# Mutating a nanobody against a DUF503 protein

The target was the DUF503 domain-containing protein from Clostridia bacterium.

Target sequence: MNSLRPGEKKKNMLVGTCFLTLYIHSSISLKDKRRVVQGLCHRLRKRFPVCVAEIDYQEYWQKAGLGVAYLSNESSQIYRVLQQVVNYVDCSADVEIVDFFIEIL

Starting nanobody, numbered sequentially rather than by an antibody scheme: QVQLQESGGGLVQAGGSLRLSCTTSGFTSSINKMSWFRQAPGEEREFVGRIWVGSGSTRYADSVKGRFTISRDNAKNTFYLQMNSLKTEDTAVYYCAALSLELRGVYWGQGTQVTVSS

The predicted pose of the binder on its target:
């Protein structure tokens, strides 16, 4: 007897999000930027149990908005995984993190 | 609370030099990276350079390589941007930004104006 009524949420299901605003050093075109961002997203999906996509600034040559999501039943695990994602991105030679924030929905 | 304050901006002739300072306060020992960005009127904010606090490793935008140098004072609460061989294209508001994993954010200063006259 585990069905939820309309409007009810699963009690132990937490979704964490991280939004990263990135500056791309070497990009001189939208094509260059998309290649860098797609490569980064691919590496993130392989290394971390996350969903990731470019969700903002698609028209900018040297700017990207990256959205990352992680599902868990514990907020401490969400912060741990998403902070590991931020650290991984920050150590990348191709981008600089301009801003980031982590939120649990 | 955490604050960054840029200083040292001003008017300088092309070919001249200027040193900017970014003074940090309210941080514990949690700054991972200090970056400099600049923004000219009507333009997007542009990366200038950064320093990794732990290793001292630096990186610069191609437009400033060989002319600009980032460093840190011995007390480790002030970061510098030394700007040499300045060009009119370097005219902008300059910002420092500190990334901290421990504080879960990037913290920006208010900016300092640099104007390079021909």

All structures and effects on binding were computed, and none was tested experimentally.

## The CDR contacts

The first candidate was S35R/R59H. Binder S35 only grazed target E96, while binder R59 lay against target H25 and A93 and hydrogen-bonded to the A93 backbone. Relative to the starting design, the pair was predicted to bind worse and was dropped. R35 gained a salt bridge to target E96 and a bond to the I97 backbone, but H59 hardly reached its partners, a loss that may have outweighed those gains.

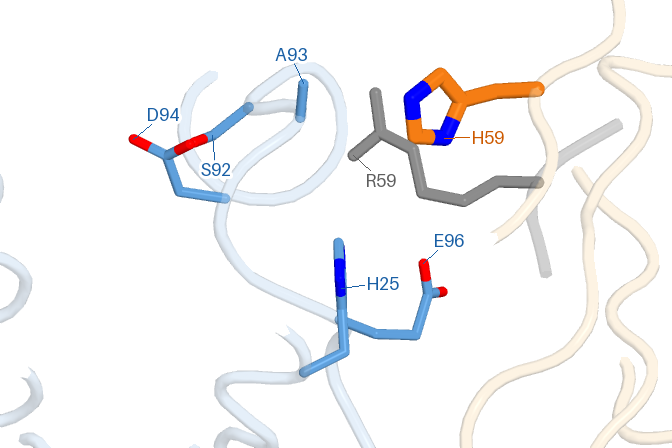
R59H near target H25, A93 and E96, with the old side chain gray, the new one orange and target residues blue. Throughout, dashed lines are the polar contacts of just the one model drawn; a bond that most other predictions lack is treated as absent in the text.

Next came S100F, at a CDR3 serine that just brushed target F100. Its estimated effect on binding was about neutral, so the starting design remained the current lead. The new ring made scarcely any contact either, suggesting that its bulk went unused.

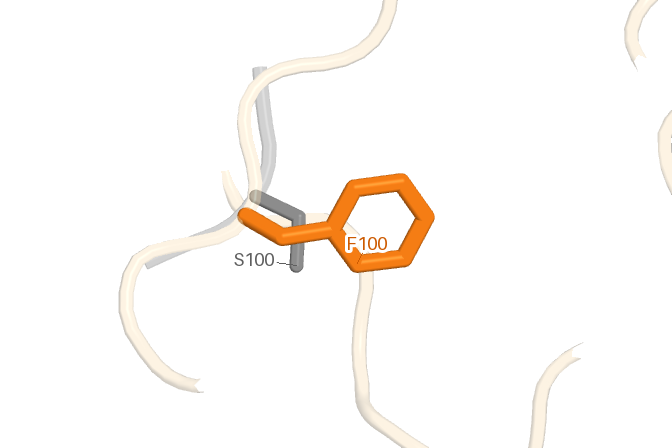
S100F, with no target residue near enough to be drawn.

K33R/L103P changed a lysine salt-bridged to target D90 and E96 and a leucine with no lasting target contact. The modeled complex was tighter than the current lead's, and both mutations were kept. R33 retained the bridges, packed against target D90 and bonded to the I97 backbone, while P103 stayed clear. Binder N32 and S35 gained hydrogen bonds to target N87 and E96, respectively, although binder L101 lost contacts. Arginine's broad hydrogen-bonding head may have helped, but so might a loop reshaped by proline.

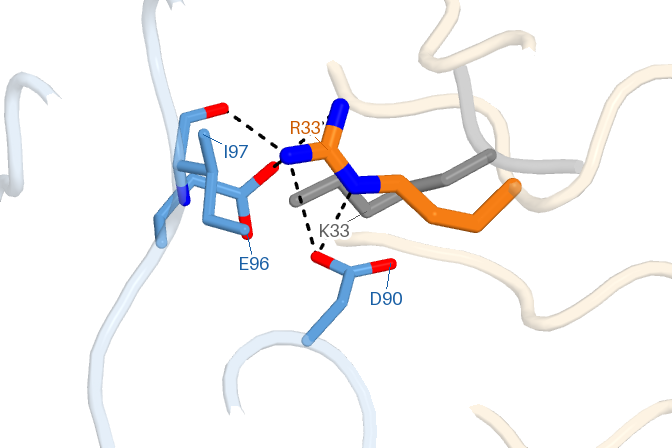
K33R beside target D90, E96 and I97.

N32D/R33K replaced the asparagine bonded to target N87 and the arginine engaging D90, E96 and I97. Relative to the current lead, predicted binding was far worse, and no reliable pose emerged. Lysine had been tolerated in the starting design, so the added negative charge near an acidic patch was a plausible, unproven cause.

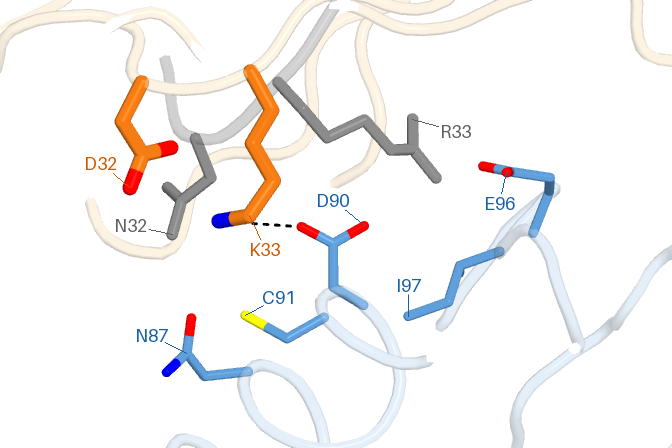
N32D/R33K with target N87, D90, E96 and I97.

## CDR3 and the target's helix and strand

In W52S/L99Y/G105I, the original leucine nestled among target V86, D90, I97 and F100. The tryptophan only skimmed target D90 and C91, and the glycine skimmed F100. The computed effect was a large drop in binding, with no dependable pose. Tyrosine may have crowded the leucine's site, though either other mutation could have contributed.

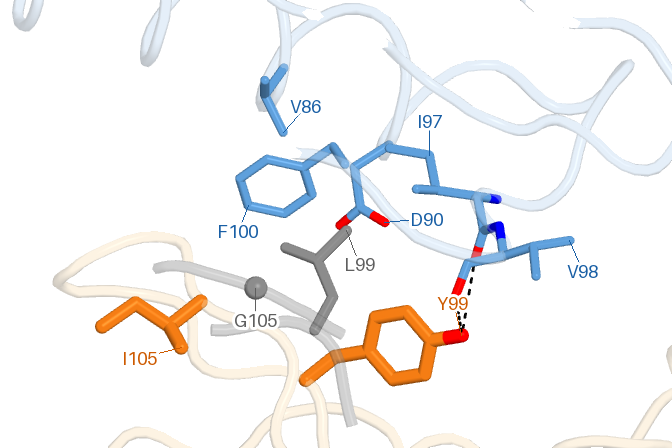
L99Y and G105I near target V86, D90, I97 and F100.

V106W altered a valine resting along the target strand from I97 to F100. The complex was predicted to be far weaker than the current lead's. The nanobody could not be placed with confidence, probably because tryptophan was too large for this close approach.

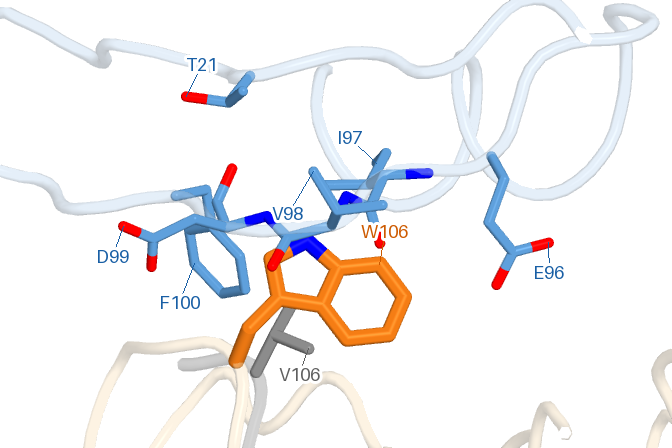
V106W laid onto the earlier design's pose, beside target E96 through F100.

S35G/L99G changed the serine bonded to target E96 and the leucine contacting V86, D90, I97 and F100. Against the current lead, it was expected to bind far worse, and it found no convincing pose. Glycine could supply neither the hydroxyl nor the hydrophobic packing, and either loss might have mattered.

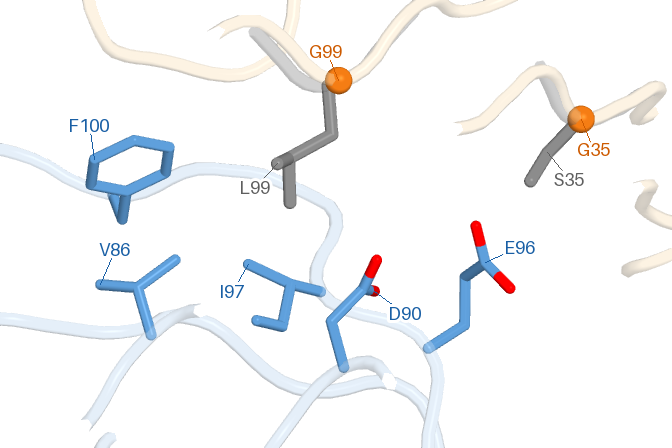
S35G/L99G overlaid on the earlier design's pose, with target V86, D90, E96, I97 and F100.

## CDR2 and the acidic patch

R50K exchanged an arginine that formed a salt bridge with target E96 and bonded to the V95 backbone. Predicted binding improved, making this candidate the current lead. K50 kept the bridge and traded the backbone bond for packing against E96, while binder W52 gained a hydrogen bond to target D90. The slimmer side chain perhaps fitted better here.

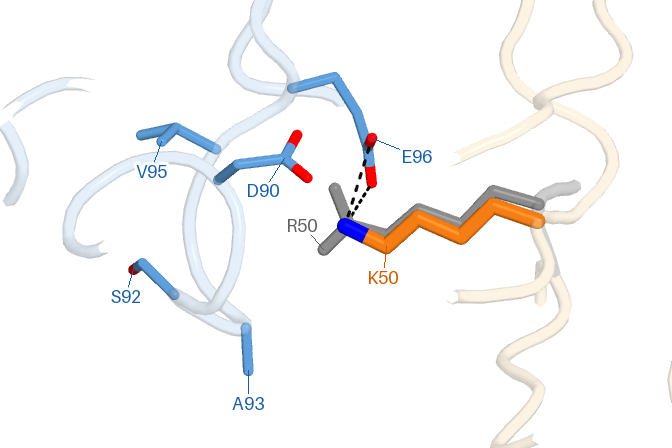
R50K among target D90, A93, V95 and E96.

K50H/W52F/S55D followed. Binder K50 paired with target E96, binder W52 bonded to target D90 and leaned on C91, and binder S55 made no stable contact. The modeled complex was tighter than the current lead's, so all three mutations were carried forward. H50 packed against and hydrogen-bonded to target E96, F52 covered target D90 and C91, and D55 remained free. Binder R33 lost its packing on D90. Compact rings may have suited this surface, but no mutation was tested alone.

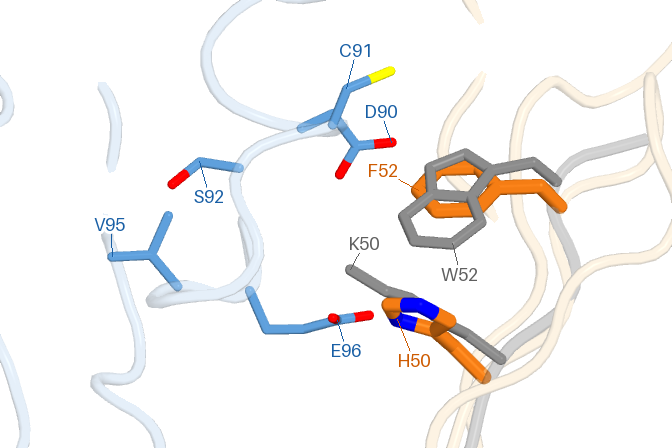
K50H and W52F facing target D90, C91 and E96.

## The edges of the interface

F52K/R104W replaced that phenylalanine over target D90 and C91, plus an arginine that spanned target Y79, Q83, F100 and I102 and bonded to Q83. Relative to the current lead, it was predicted to bind far worse. K52 scarcely met the target, and W104 contacted target F100, F101 and I102 but left the helix. Binder N32, L99 and L101 also lost helix contacts, suggesting a broader loosening there.

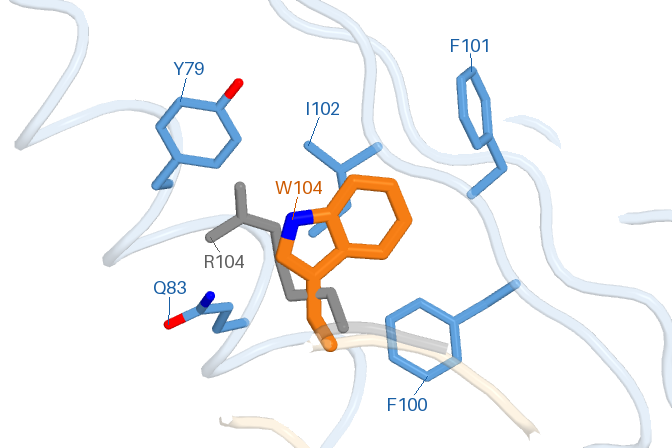
R104W with target Y79, Q83, F100, F101 and I102.

R59P changed only the arginine lying against target H25 and A93. The estimated effect was reduced binding. Proline made no persistent contact and could not donate the hydrogen bond to the A93 backbone. Like the first candidate, this suggested that arginine's reach was useful here.

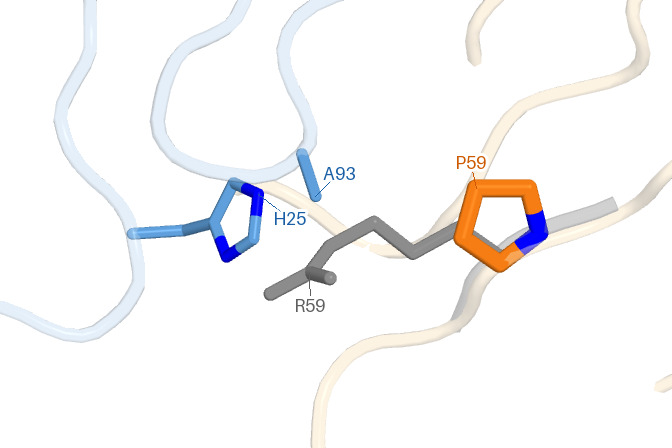
R59P beside target H25 and A93.

## Along the target strand

S100V/G105Y/V106M altered a serine and a glycine that grazed target F100, along with the valine on I97 through F100. The predicted complex was far weaker than the current lead's and had no trustworthy pose. Crowding at binder position 105 or 106 was plausible, but there were no contacts to confirm it.

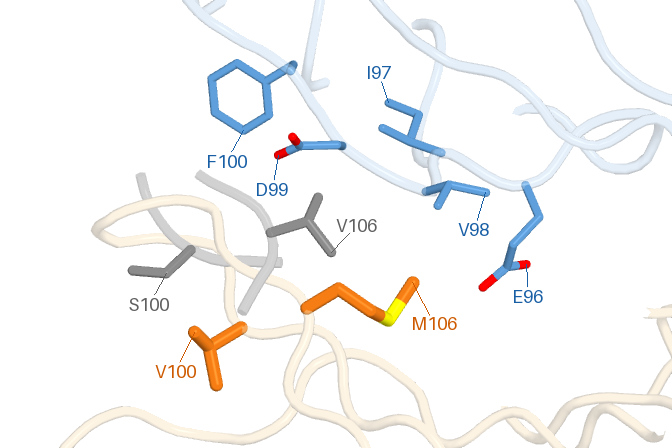
S100V and V106M near target E96 through F100.

Before H50R/R104S/V106S, the histidine bonded to target E96, the arginine stretched from target Y79 and Q83 to F100 and I102, and the valine lay along the strand. Compared with the current lead, computed binding was far worse. R50 formed a salt bridge with target E96, and S106 bonded to target D99 and touched F100, but S104 made only glancing contact. Binder S35 also lost its E96 bond. New polar contacts, including a bridge from binder E44 to target K63, apparently could not offset the losses.

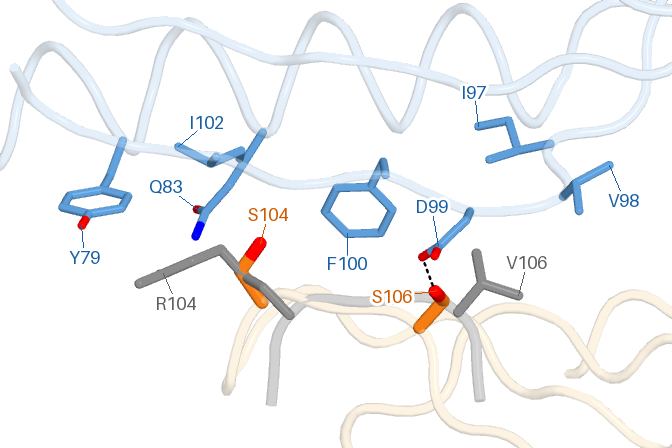
R104S and V106S with target Y79, Q83, D99, F100 and I102.

## Around target D90 and E96

S35G/F52D changed the serine bonded to target E96 and the ring covering D90 and C91. The predicted effect was a large loss of binding. Neither new residue held a target contact, and binder F37 came away from target Y23 and E96. Besides leaving gaps, the pair probably placed an unfavorable negative charge near target D90.

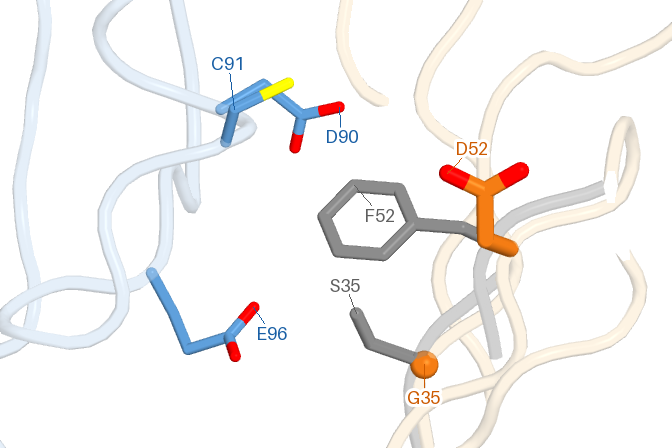
S35G/F52D near target D90, C91 and E96.

H50K/R104L/V106K revisited the histidine on target E96, the arginine spanning helix and strand, and the valine on I97 through F100. The modeled complex was far less tight than the current lead's. K50 bridged target D90 and E96, L104 contacted target Q83, F100 and I102, and K106 touched target F100 and bonded to the I97 backbone. Meanwhile, binder R33 lost its own I97 bond and binder S35 its E96 bond. The lysines may have competed with the existing network.

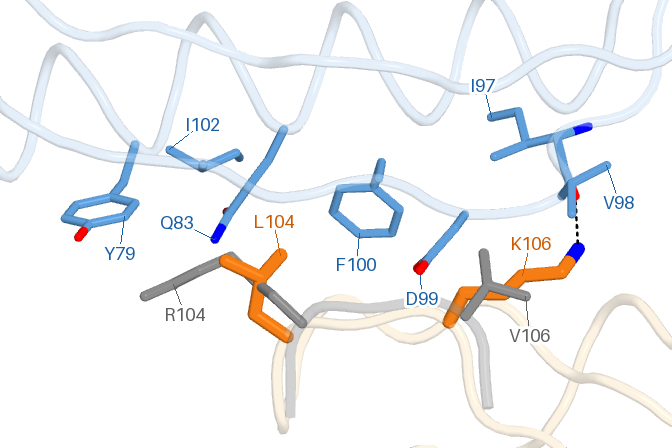
R104L and V106K beside target Q83, I97, F100 and I102.

S35Y/H50Y replaced a serine and a histidine that each hydrogen-bonded to target E96. Relative to the current lead, it was expected to bind far worse. No reliable pose was found, perhaps because the tyrosines could not both fit around that glutamate.

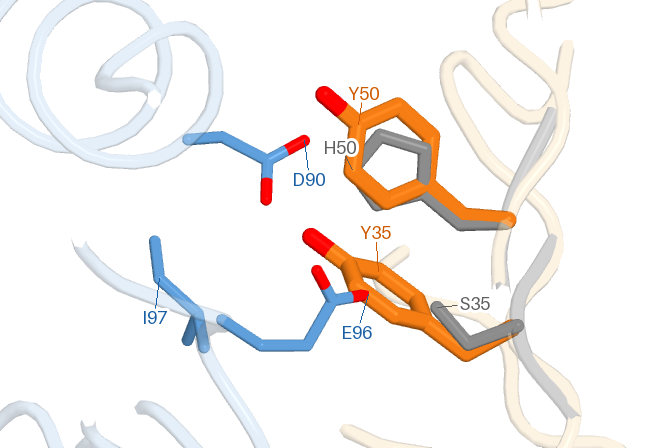
S35Y/H50Y laid onto the earlier design's pose, with target D90, E96 and I97.

R33F/S35H/H50Y changed the same E96 partners and the arginine engaging target D90, E96 and I97. Estimated binding fell sharply, and the pose was uncertain. Phenylalanine could not form salt bridges, and the larger residues at 35 and 50 may have crowded the site.

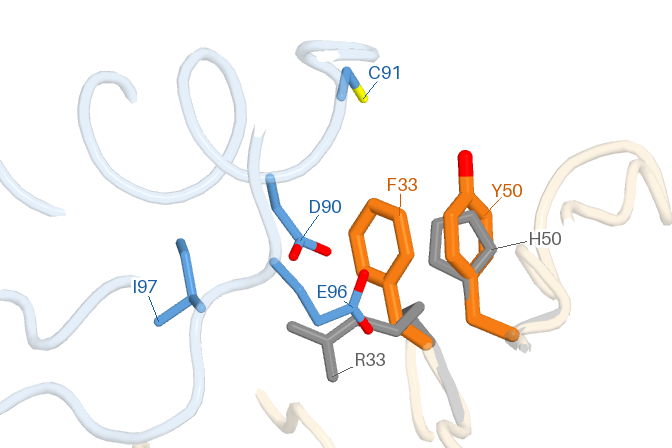
R33F and H50Y on the earlier design's pose, near target D90, C91, E96 and I97.

R33K/H50R/F52R changed that arginine again, with the histidine on target E96 and the phenylalanine on D90 and C91. The complex was predicted to be far weaker than the current lead's, although every new residue formed a salt bridge. Position 33 lost its bond to target I97, binder S35 lost its E96 bond, and binder F37 lost packing on target Y23 and E96. Fit seemed to matter more than added positive charge.

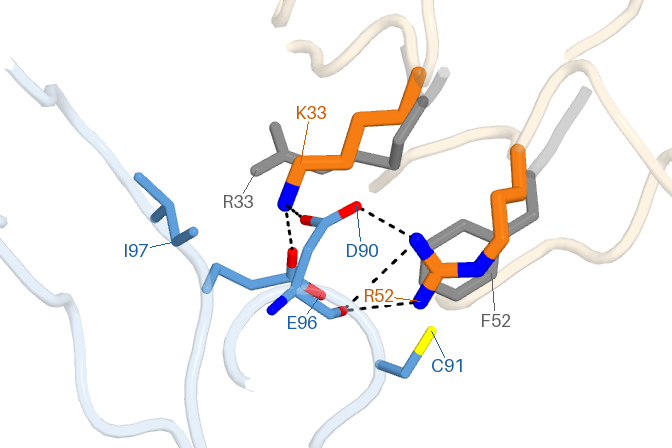
R33K and F52R facing target D90, C91, E96 and I97.

## Between helix and strand

L99K altered only the leucine seated among target V86, D90, I97 and F100. Relative to the current lead, predicted binding was far worse, with no credible pose. Burying a charge in this mostly hydrophobic site was probably too costly, even with target D90 nearby.

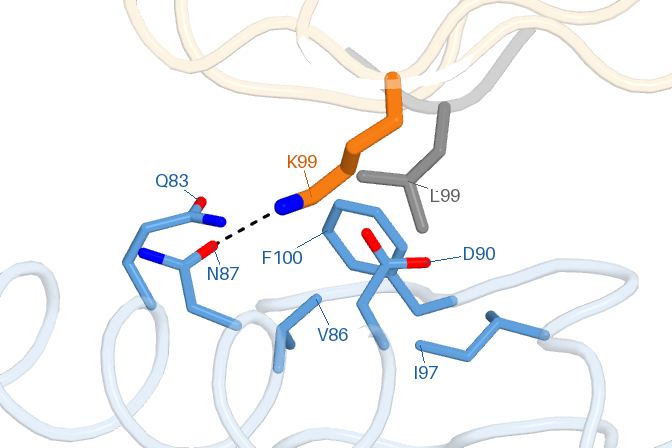
L99K among target V86, D90, I97 and F100.

## The interface as a whole

The best design carried K33R/R50H/W52F/S55D/L103P. It had a confidently modeled interface and was predicted to bind far better than the starting nanobody.

Final sequence: QVQLQESGGGLVQAGGSLRLSCTTSGFTSSINRMSWFRQAPGEEREFVGHIFVGDGSTRYADSVKGRFTISRDNAKNTFYLQMNSLKTEDTAVYYCAALSLEPRGVYWGQGTQVTVSS

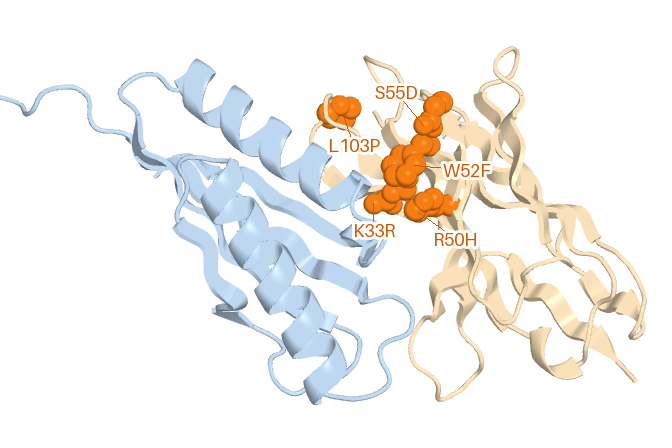
The final complex, with the target pale blue, the binder pale orange and side chains that differ from the start as orange spheres.

At target D90 and E96, the predictions favored a closely fitted polar network. Binder R33 supplied salt bridges and reached the target I97 backbone, the small S35 and compact H50 supplied hydrogen bonds, and F52 added aromatic packing. At binder position 50, lysine was preferred to arginine, while histidine's advantage appeared only alongside other mutations. The long binder R59 was favored beside target H25 and A93.

Along the target's helix and strand, the predictions favored modest aliphatic side chains at binder L99 and V106, with R104 long enough to span both elements. Framework residues F37, F47 and W108 added contacts but were never varied, and binder D55 and P103 were carried along without evidence of individual benefit.

The predictions argued against lysine at binder position 99, tryptophan at 106 and proline at 59. Combined mutations also cautioned against bulky rings at 35 and 50, charged residues at 52, and trading close packing for extra salt bridges.